How does a binder grip a surface that offers so few charges? The site on this target, an Activator of Hsp90 ATPase homologue 1/2-like C-terminal domain-containing protein, consists largely of tryptophans, methionines, leucines and glycines, with a scattering of polar groups. A partner must cover the hydrophobic surface without burying polar atoms unpaired.

The target sequence, possibly one domain of the protein: MTDIEIDQFIAREPAAVWRALTEPELLARWWATGDIKPVVGHRFTLDMGSWGQQPCEVLEVEEGRLLSFTFAEGSLDTTITWRLEPEGAGTRLFLRHAGFAADSPALKGMGNGWPALIRRIEPALA

The starting binder, a nanobody: DVQLQESGGGLVQAGGSLRLSCAASGSTLSYYPVGWWRQAPGKEREFVARIGLDGTITLADSVKGRFTISIDSAENTLALQMNRLKPEDTAVYYCFAVGLIMYWGQGTQVTVSS

Predicted starting complex, target first:
């Protein structure tokens, strides 16, 4: 298995969850510092602490619904895709983190980390 | 989530040795870049040593030749062997692991007397 696939419910409307994924100030509250923008071709870095600044490039944007970007080019060389669907008054947030090398240690470590990290989104929007 | 717990700190005379250990639970250490930072009273945290995912070891210049870092995969522990200790090595030593975020231990005190 070379992909991480997770979905979680977030008790916030899709527009709010979209802001948490696309606005640097909000992104930093739950994940990492970086100049993310929902613009295809936009290049940015995410500050991964002792791992350093990890290069990213936005691949696909459907405003309010889908954001995909490359993650850690030159290191992990993976792709992160977020997809949002309305669910009642909240959001079903889908994550696909794909392109890990077979038996990658990072696939296992990040697969362990993603569920807890995603749960931080709702408090960050309070 | 990864939980980290340091042990092995204590009081030692200058020139002596200590071996620090960091036990991990909740995940496997070899899935992460791992290492040690230290913080002396009134100072900022200082990098000590790191092992990358590919096994590459990086040591701070101040500890090269004196400190050795290693992982015991069977025990899921990270070790720091500290030799020829100096009073300036006195600090709280923290282990860390790098995932989607940084994971830190609670720290262990090392005191080197002259």
């Amino acid at each position: 298995m070379t992909d991480i696939e997770i979905d979680q419910f977030i008790a916030r409307e899709p527009a709010a969850v979209w802001r948490a994924l696309t606005e640097p100030e909000l992104l930093a509250r739950w994940w990492a510092t970086g100049d993310i923008k929902p613009v295809v071709g936009h290049r940015f870095t995410l500050d991964m602490g002792s791992w350093g600044q990890q290069p990213c490039e936005v691949l696909e944007v459907e405003e309010g619904r889908l954001l995909s970007f490359t993650f850690a080019e030159g290191s992990l060389d993976t792709t992160i895709t977020w997809r949002l669907e309305p669910e009642g008054a909240g959001t079903r947030l889908f994550l696909r983190h794909a392109g890990f090398a077979a038996d990658s240690p990072a696939l296992k470590g990040m697969g362990n980390g993603w569920p807890a990290l995603i749960r931080r989104i709702e408090p960050a929007l309070a | 989530d990864v939980q980290l717990q340091e042990s092995g700190g204590g009081l030692v005379q200058a020139g002596g040795s200590l071996r620090l250990s960091c036990a991990a639970s909740g995940s496997t250490l070899s899935y992460y870049p791992v290492g040690w930072w230290r913080q002396a009273p009134g100072k900022e945290r200082e990098f000590v040593a790191r092992i990358g995912l590919d096994g590459t070891i990086t040591l701070a210049d101040s500890v090269k030749g004196r400190f050795t870092i290693s992982i015991d995969s069977a025990e899921n522990t990270l070790a720091l062997q500290m030799n020829r200790l100096k009073p300036e090595d006195t600090a709280v030593y923290y282990c860390f692991a790098v995932g989607l975020i940084m994971y830190w231990g609670q720290g262990t005190q090392v005191t080197v007397s002259s």

Residues are numbered sequentially along each chain, not by an antibody scheme. All structures and changes in binding described here are computed, and none is measured. Each trial makes substitutions in the template, the best design so far, and is compared with it.

## Trial 1: CDR1 and CDR3

What does Y31F/L100E do? Binder Tyr31 rests on target Pro105, Lys108 and Gly109. Binder Leu100 sits against target Met110, Gly113, Trp114 and Leu117, with a backbone hydrogen bond to target Trp31.

The variant is a much poorer predicted binder, with no reliable pose. Burying a carboxylate among hydrophobic residues is probably costly, though the tyrosine's lost hydroxyl may also matter.

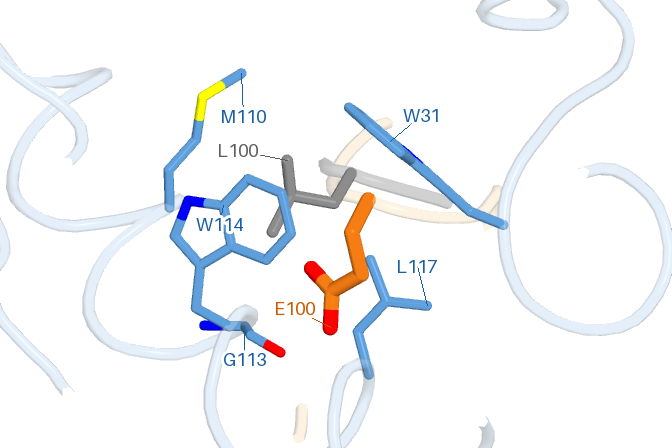
L100E, laid onto the template's pose, with the old side chain gray, the new one orange and target Trp31, Met110, Gly113, Trp114 and Leu117 blue. Only one of the repeated predictions is pictured each time, with dashes for its possible hydrogen bonds; some don't hold up in repeat predictions, and the text doesn't count them.

## Trial 2: Two light contacts

How does S30D/I101L fare? Binder Ser30 grazes target Pro105, and binder Ile101 brushes target Trp31, Leu117 and Arg120.

The pair is expected to hurt. Leu101 settles against target Trp31 and Leu117, while Asp30 stays marginal. The closer packing does not explain the loss, which could come from either substitution.

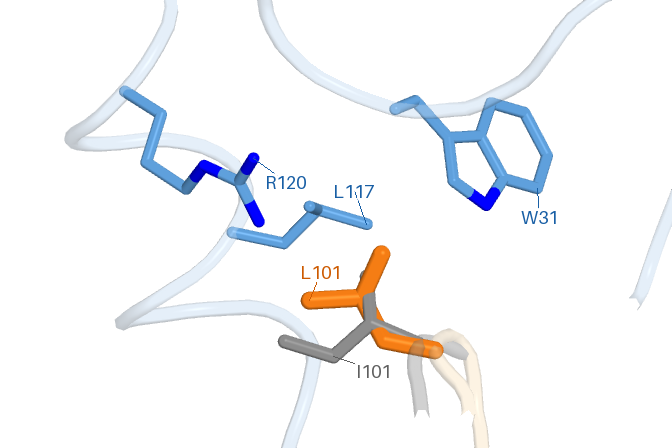
I101L with target Trp31, Leu117 and Arg120.

## Trial 3: Neighbors in CDR1

What follows from S30Y/Y31F? Binder Ser30 just reaches target Pro105, while binder Tyr31 covers target Pro105, Lys108 and Gly109.

Predicted binding falls sharply, and the nanobody cannot be placed with confidence. A large ring at position 30 may crowd the loop, but Y31F is also shared with trial 1.

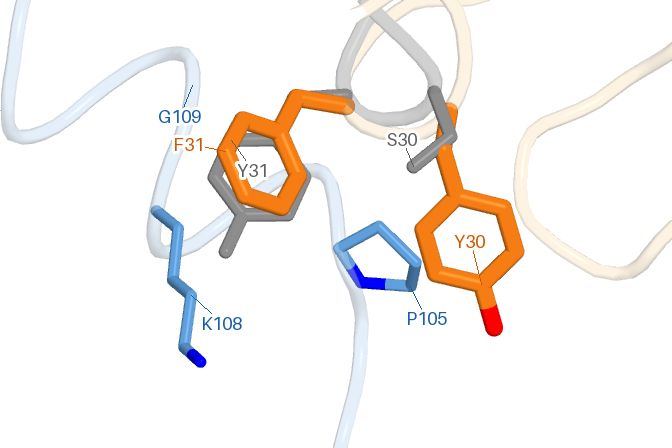
S30Y/Y31F with target Pro105, Lys108 and Gly109.

## Trial 4: CDR2 and CDR3

What is the effect of L53P/I101V? Binder Leu53 skims target Pro105 and Ala106, and binder Ile101 lightly meets target Trp31, Leu117 and Arg120.

This is a poorer predicted binder. Pro53 lies against target Pro105, binder Tyr31 loses its contact there, and Val101 remains loosely engaged. Proline may reshape the loop, or the smaller side chains may simply cover too little.

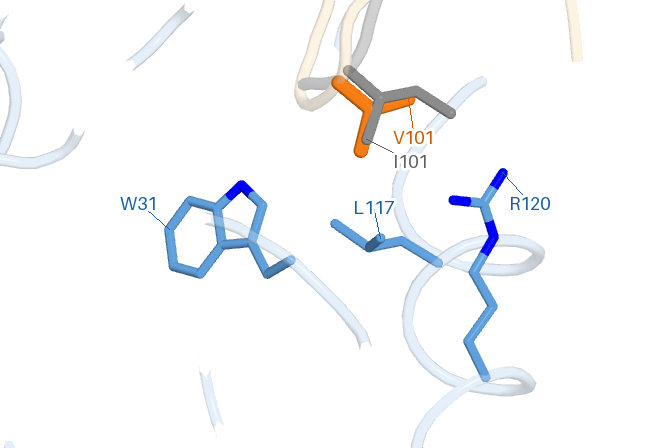
I101V with target Trp31, Leu117 and Arg120.

## Trial 5: Either side of Tyr31

What comes of S30G/Y32F? Binder Ser30 has a faint contact with target Pro105, and binder Tyr32 lies on target Gly109.

The substitutions are expected to hurt badly, and no dependable pose emerges. Glycine may loosen CDR1, and phenylalanine lacks the tyrosine's hydroxyl, but the two effects cannot be separated.

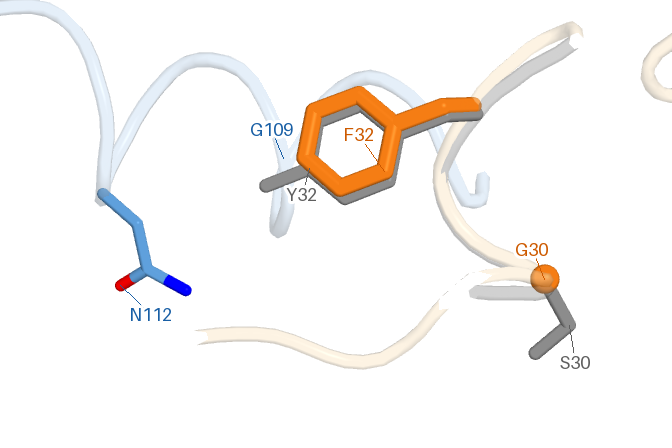
S30G/Y32F with target Gly109 and Asn112.

## Trial 6: Two conservative substitutions

How does the template respond to Y31F/I101L? Binder Tyr31 leans on target Pro105, Lys108 and Gly109, and binder Ile101 grazes target Trp31, Leu117 and Arg120.

The result is a far poorer predicted binder with an uncertain pose. Because I101L keeps a pose in trial 2, suspicion falls on Y31F, although it is not tested alone.

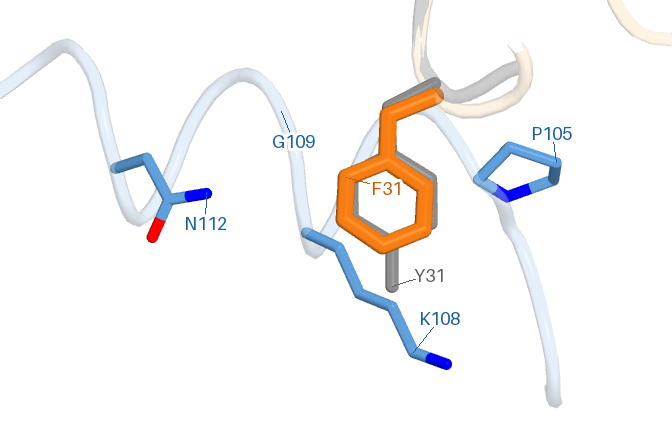
Y31F with target Pro105, Lys108, Gly109 and Asn112.

## Trial 7: The end of CDR3

What happens with Y103L? Binder Tyr103 makes only glancing contact with target Gly113.

The substitution is expected to hurt. Leu103 has no stable contact with the target, although binder Ser27 gains a hydrogen bond to target Asn112. The ring may support CDR3 in a way its slight target contact does not reveal.

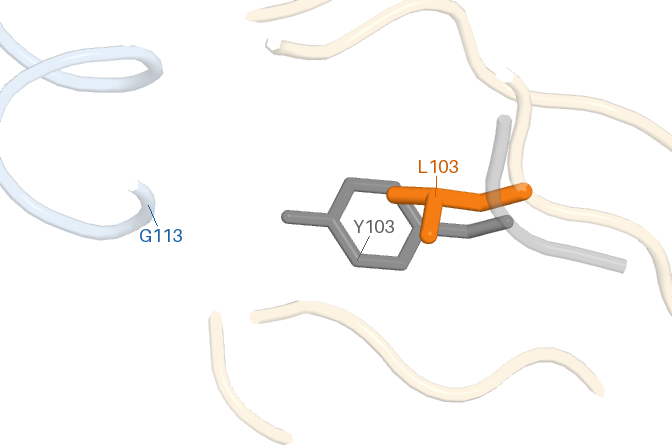
Y103L with target Gly113.

## Trial 8: A ring and a methyl group

What does L53F/G99A bring? Binder Leu53 hardly reaches target Pro105 and Ala106, and binder Gly99 has no consistent contact.

This is a better predicted binder and becomes the template. Phe53 nestles among target Trp51, Leu76, Ala106 and Met110. Ala99 also meets that methionine, and binder Leu100 now packs against target Trp31. Together the substitutions seem to fill hydrophobic space that was poorly covered.

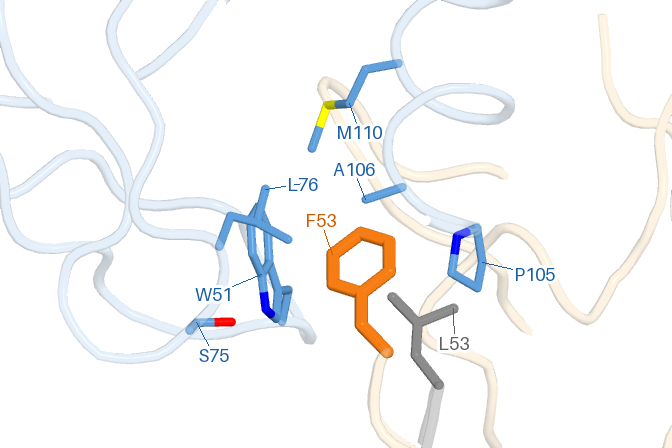
L53F with target Trp51, Leu76, Ala106 and Met110.

## Trial 9: The start of CDR1

What does S27G change? In the current template, binder Ser27 hydrogen-bonds to target Asn112.

Predicted binding weakens. Gly27 makes no lasting contact, and binder Leu100 loses its packing against target Trp31. The missing hydroxyl is a likely cause, perhaps along with a more flexible loop.

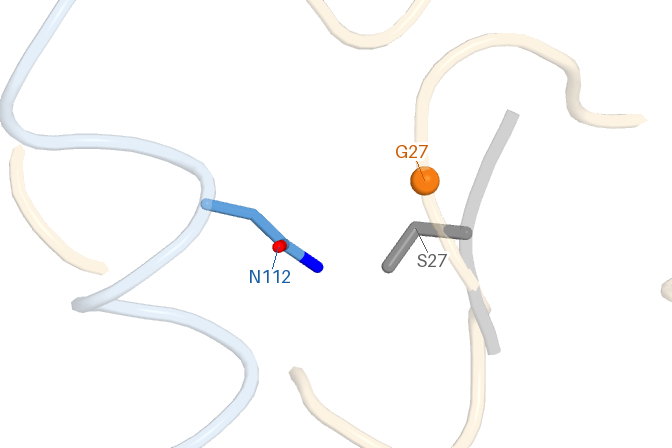
S27G with target Asn112.

## Trial 10: Two aromatic positions

Where does Y32S/F53I lead? Binder Tyr32 covers target Gly109, and binder Phe53 contacts target Trp51, Leu76, Ala106 and Met110.

The variant is a much poorer predicted binder and has no trustworthy pose. Removing both rings probably strips away too much packing surface, though each one's share is unknown.

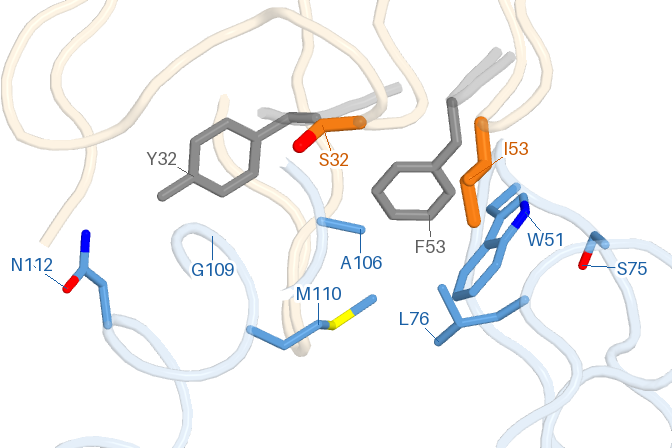
Y32S/F53I with target Trp51, Leu76, Ala106, Gly109 and Met110.

## Trial 11: Position 102

How does M102Q compare? Binder Met102 lies against target Gly49 and Ser50.

The substitution is expected to help, and it is carried forward. Gln102 still packs against target Ser50 and now hydrogen-bonds to both its backbone and its side chain. Binder Ile101 also closes on target Leu117. An amide of about methionine's length apparently satisfies polar groups that methionine only covers.

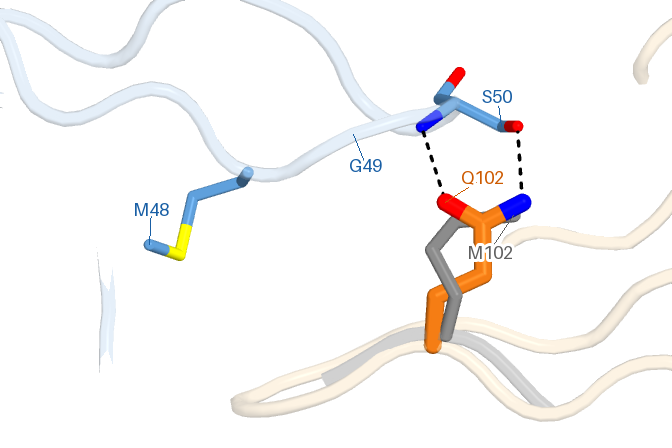
M102Q with target Met48, Gly49 and Ser50.

## Trial 12: Positions 27 and 32

What results from S27W/Y32M? Binder Ser27 forms a hydrogen bond with target Asn112, and binder Tyr32 rests on target Gly109.

This makes a poorer predicted binder. Trp27 only brushes the asparagine, and Met32 finds no steady hold on the target. Two interactions disappear, and either could account for the decline.

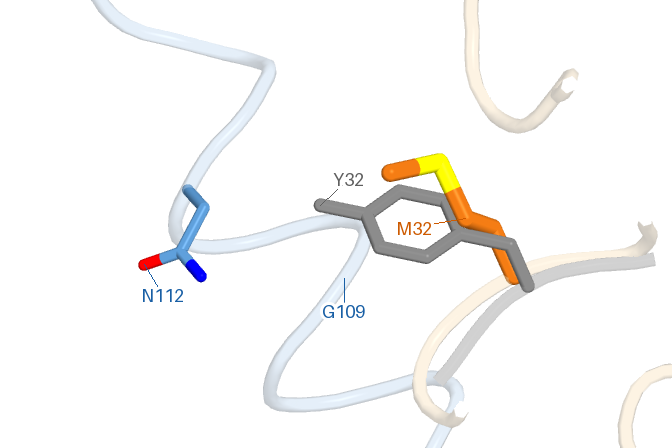
Y32M with target Gly109 and Asn112.

## Trial 13: The adjacent tyrosines

What does Y31F/Y32R do to the interface? In this template, binder Tyr31 contacts target Lys108, and binder Tyr32 contacts target Gly109.

The pair is expected to hurt greatly. As with every variant carrying Y31F, the pose is unreliable. Arg32 may contribute too, since it brings a positive charge near the target's lysine.

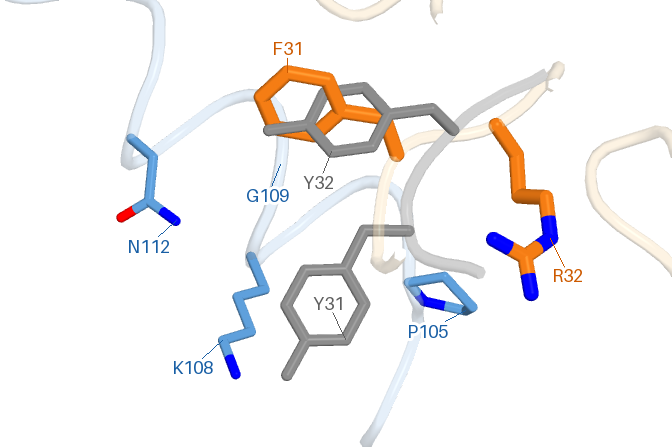
Y31F/Y32R with target Pro105, Lys108, Gly109 and Asn112.

## Trial 14: Position 53

What is the effect of F53L? Binder Phe53 sits among target Trp51, Leu76, Ala106 and Met110.

The variant is a far poorer predicted binder. Leu53 keeps the other contacts but no longer packs against target Met110. This single reversal supports a major role for Phe53 in trial 8, probably because the ring fills the space more fully. It does not show what Ala99 adds.

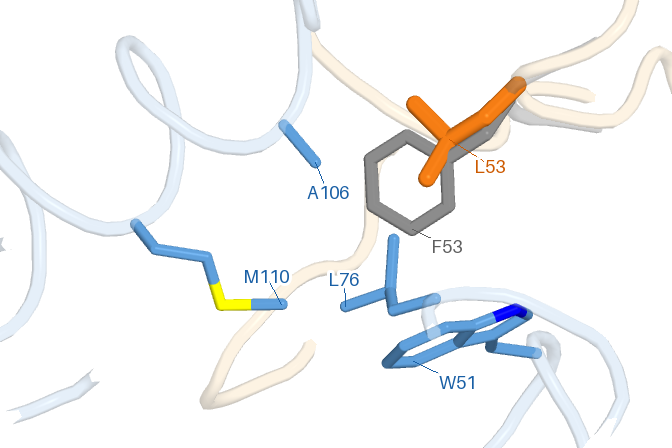
F53L with target Trp51, Leu76, Ala106 and Met110.

## Trial 15: Branched side chains

How does Y31V/F53I turn out? Binder Tyr31 leans on target Lys108, and binder Phe53 meets target Trp51, Leu76, Ala106 and Met110.

Predicted binding drops steeply. Val31 merely skims target Pro105 and Gly109, and Ile53 retains only target Trp51 and Ala106. Binder Ser27 loses its hydrogen bond, while binder Ala99 and Ile101 lose packing. The smaller side chains seem to loosen the interface well beyond their own positions.

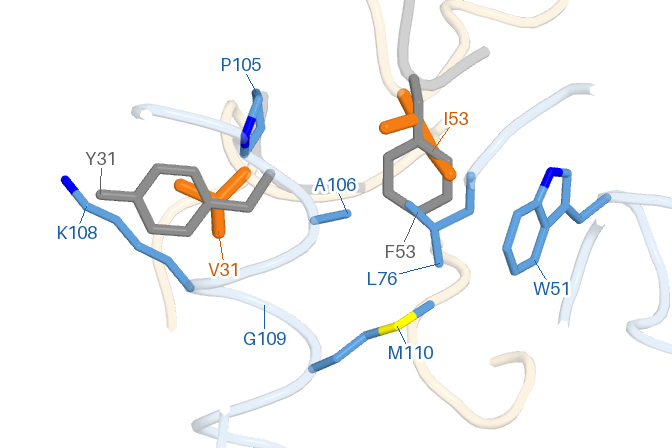
Y31V/F53I with target Trp51, Leu76, Lys108 and Met110.

## Trial 16: Polar groups in CDR1

What comes of S30D/Y31Q? Binder Ser30 grazes target Pro105, and binder Tyr31 lies against target Lys108.

The combination is expected to hurt. Asp30 remains marginal, yet Gln31 packs against target Pro105 and Lys108 and hydrogen-bonds to target Asn112. These contacts do not explain the loss. S30D, also present in trial 2, could be responsible, as could the missing ring.

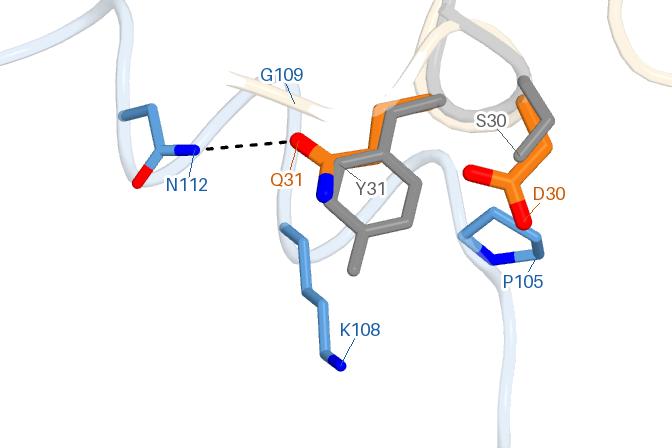
S30D/Y31Q with target Pro105, Lys108, Gly109 and Asn112.

## Trial 17: Position 32

What does Y32R do alone? Binder Tyr32 lies over target Gly109.

It gives a much poorer predicted binder. Arg32 scarcely reaches the glycine, and binder Ser27 loses its hydrogen bond to target Asn112. Glycine leaves the helix surface exposed, which may suit a flat ring. Shape alone would not account for trial 5, where phenylalanine accompanies S30G, so the hydroxyl may matter too.

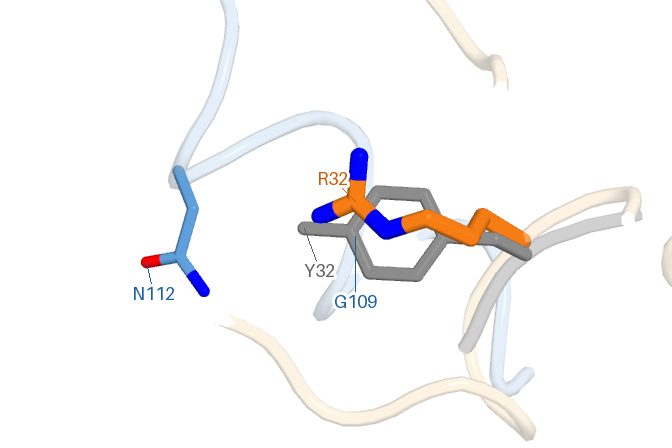
Y32R with target Gly109 and Asn112.

## Trial 18: Amide and acid

How does Q102E perform? Binder Gln102 packs against target Ser50 and hydrogen-bonds to its backbone and side chain.

Predicted binding is essentially unchanged, and the template keeps glutamine. Glu102 preserves both hydrogen bonds and packs against target Gly49. Accepting hydrogen bonds at the right distance seems to matter more here than charge.

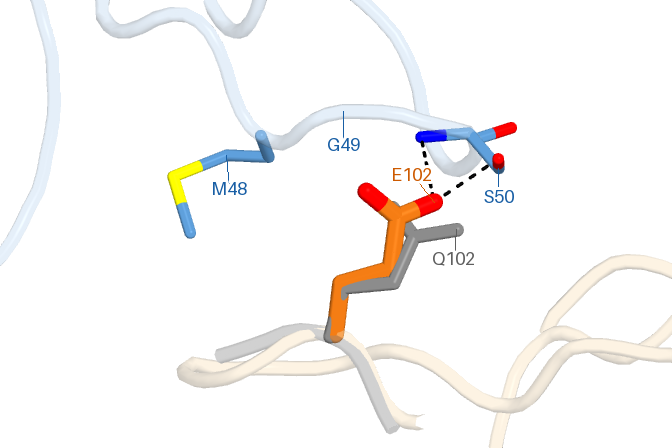
Q102E with target Met48, Gly49 and Ser50.

## Trial 19: Two valines

What follows from P33V/L100V? Binder Pro33 rests on target Trp51. Binder Leu100 contacts target Trp31, Met110, Gly113, Trp114 and Leu117, with a backbone hydrogen bond to that Trp31.

The variant is a better predicted binder and becomes the template. Val33 stays on target Trp51, and Val100 keeps everything except the packing against target Trp31. Binder Ala99 gains target Gly109, and binder Ile101 gains target Gly113 and Ala116. A shorter side chain may let CDR3 settle closer to the helix, though neither substitution can be credited alone.

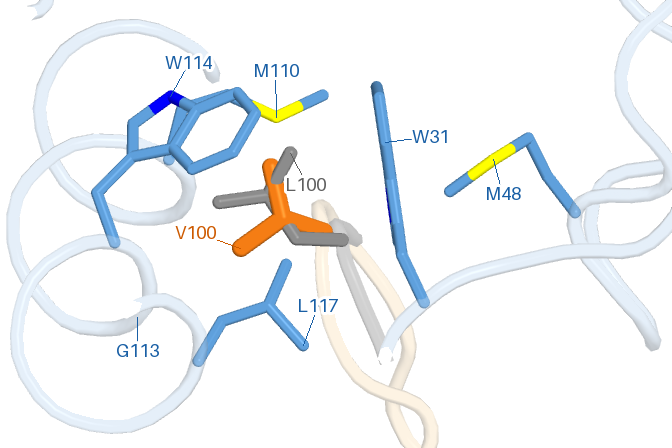
L100V with target Trp31, Met110, Gly113, Trp114 and Leu117.

## The resulting design

The best design overall carries P33V/L53F/G99A/L100V/M102Q. It is a far better predicted binder than the starting nanobody, and its interface is modelled with confidence.

Its sequence: DVQLQESGGGLVQAGGSLRLSCAASGSTLSYYVVGWWRQAPGKEREFVARIGFDGTITLADSVKGRFTISIDSAENTLALQMNRLKPEDTAVYYCFAVAVIQYWGQGTQVTVSS

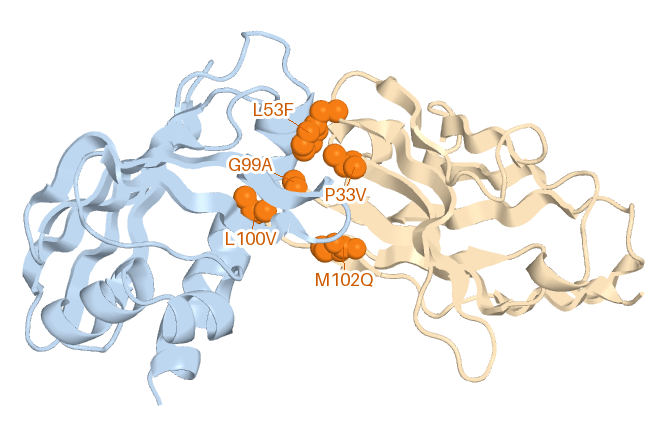
The final complex, with the target pale blue, the binder pale orange and side chains that differ from the start shown as orange spheres.

## What does this target want from a binder?

The predictions favor close hydrophobic packing around target Trp51 and Met110. The clearest preference is for phenylalanine at binder position 53, with Val33 and Val98 also covering the tryptophan. Along the target surface from Gly109 to Arg120, they favor compact nonpolar side chains, as in binder Ala99, Val100 and Ile101, with the backbone at position 100 bonded to target Trp31.

Polar groups are favored where they have a partner. Glutamine or glutamate at binder position 102 pairs with target Ser50, which also hydrogen-bonds to binder Trp37 and Arg50 and contacts binder Phe96. Binder Ser27 pairs with target Asn112.

The predictions also favor keeping binder Tyr31, Tyr32 and Tyr103, though the evidence for Tyr31 comes only from paired substitutions. They argue against an aliphatic residue at binder position 53, arginine at 32 and glycine at 27, and less conclusively against phenylalanine at 31 and acids at 30 or 100.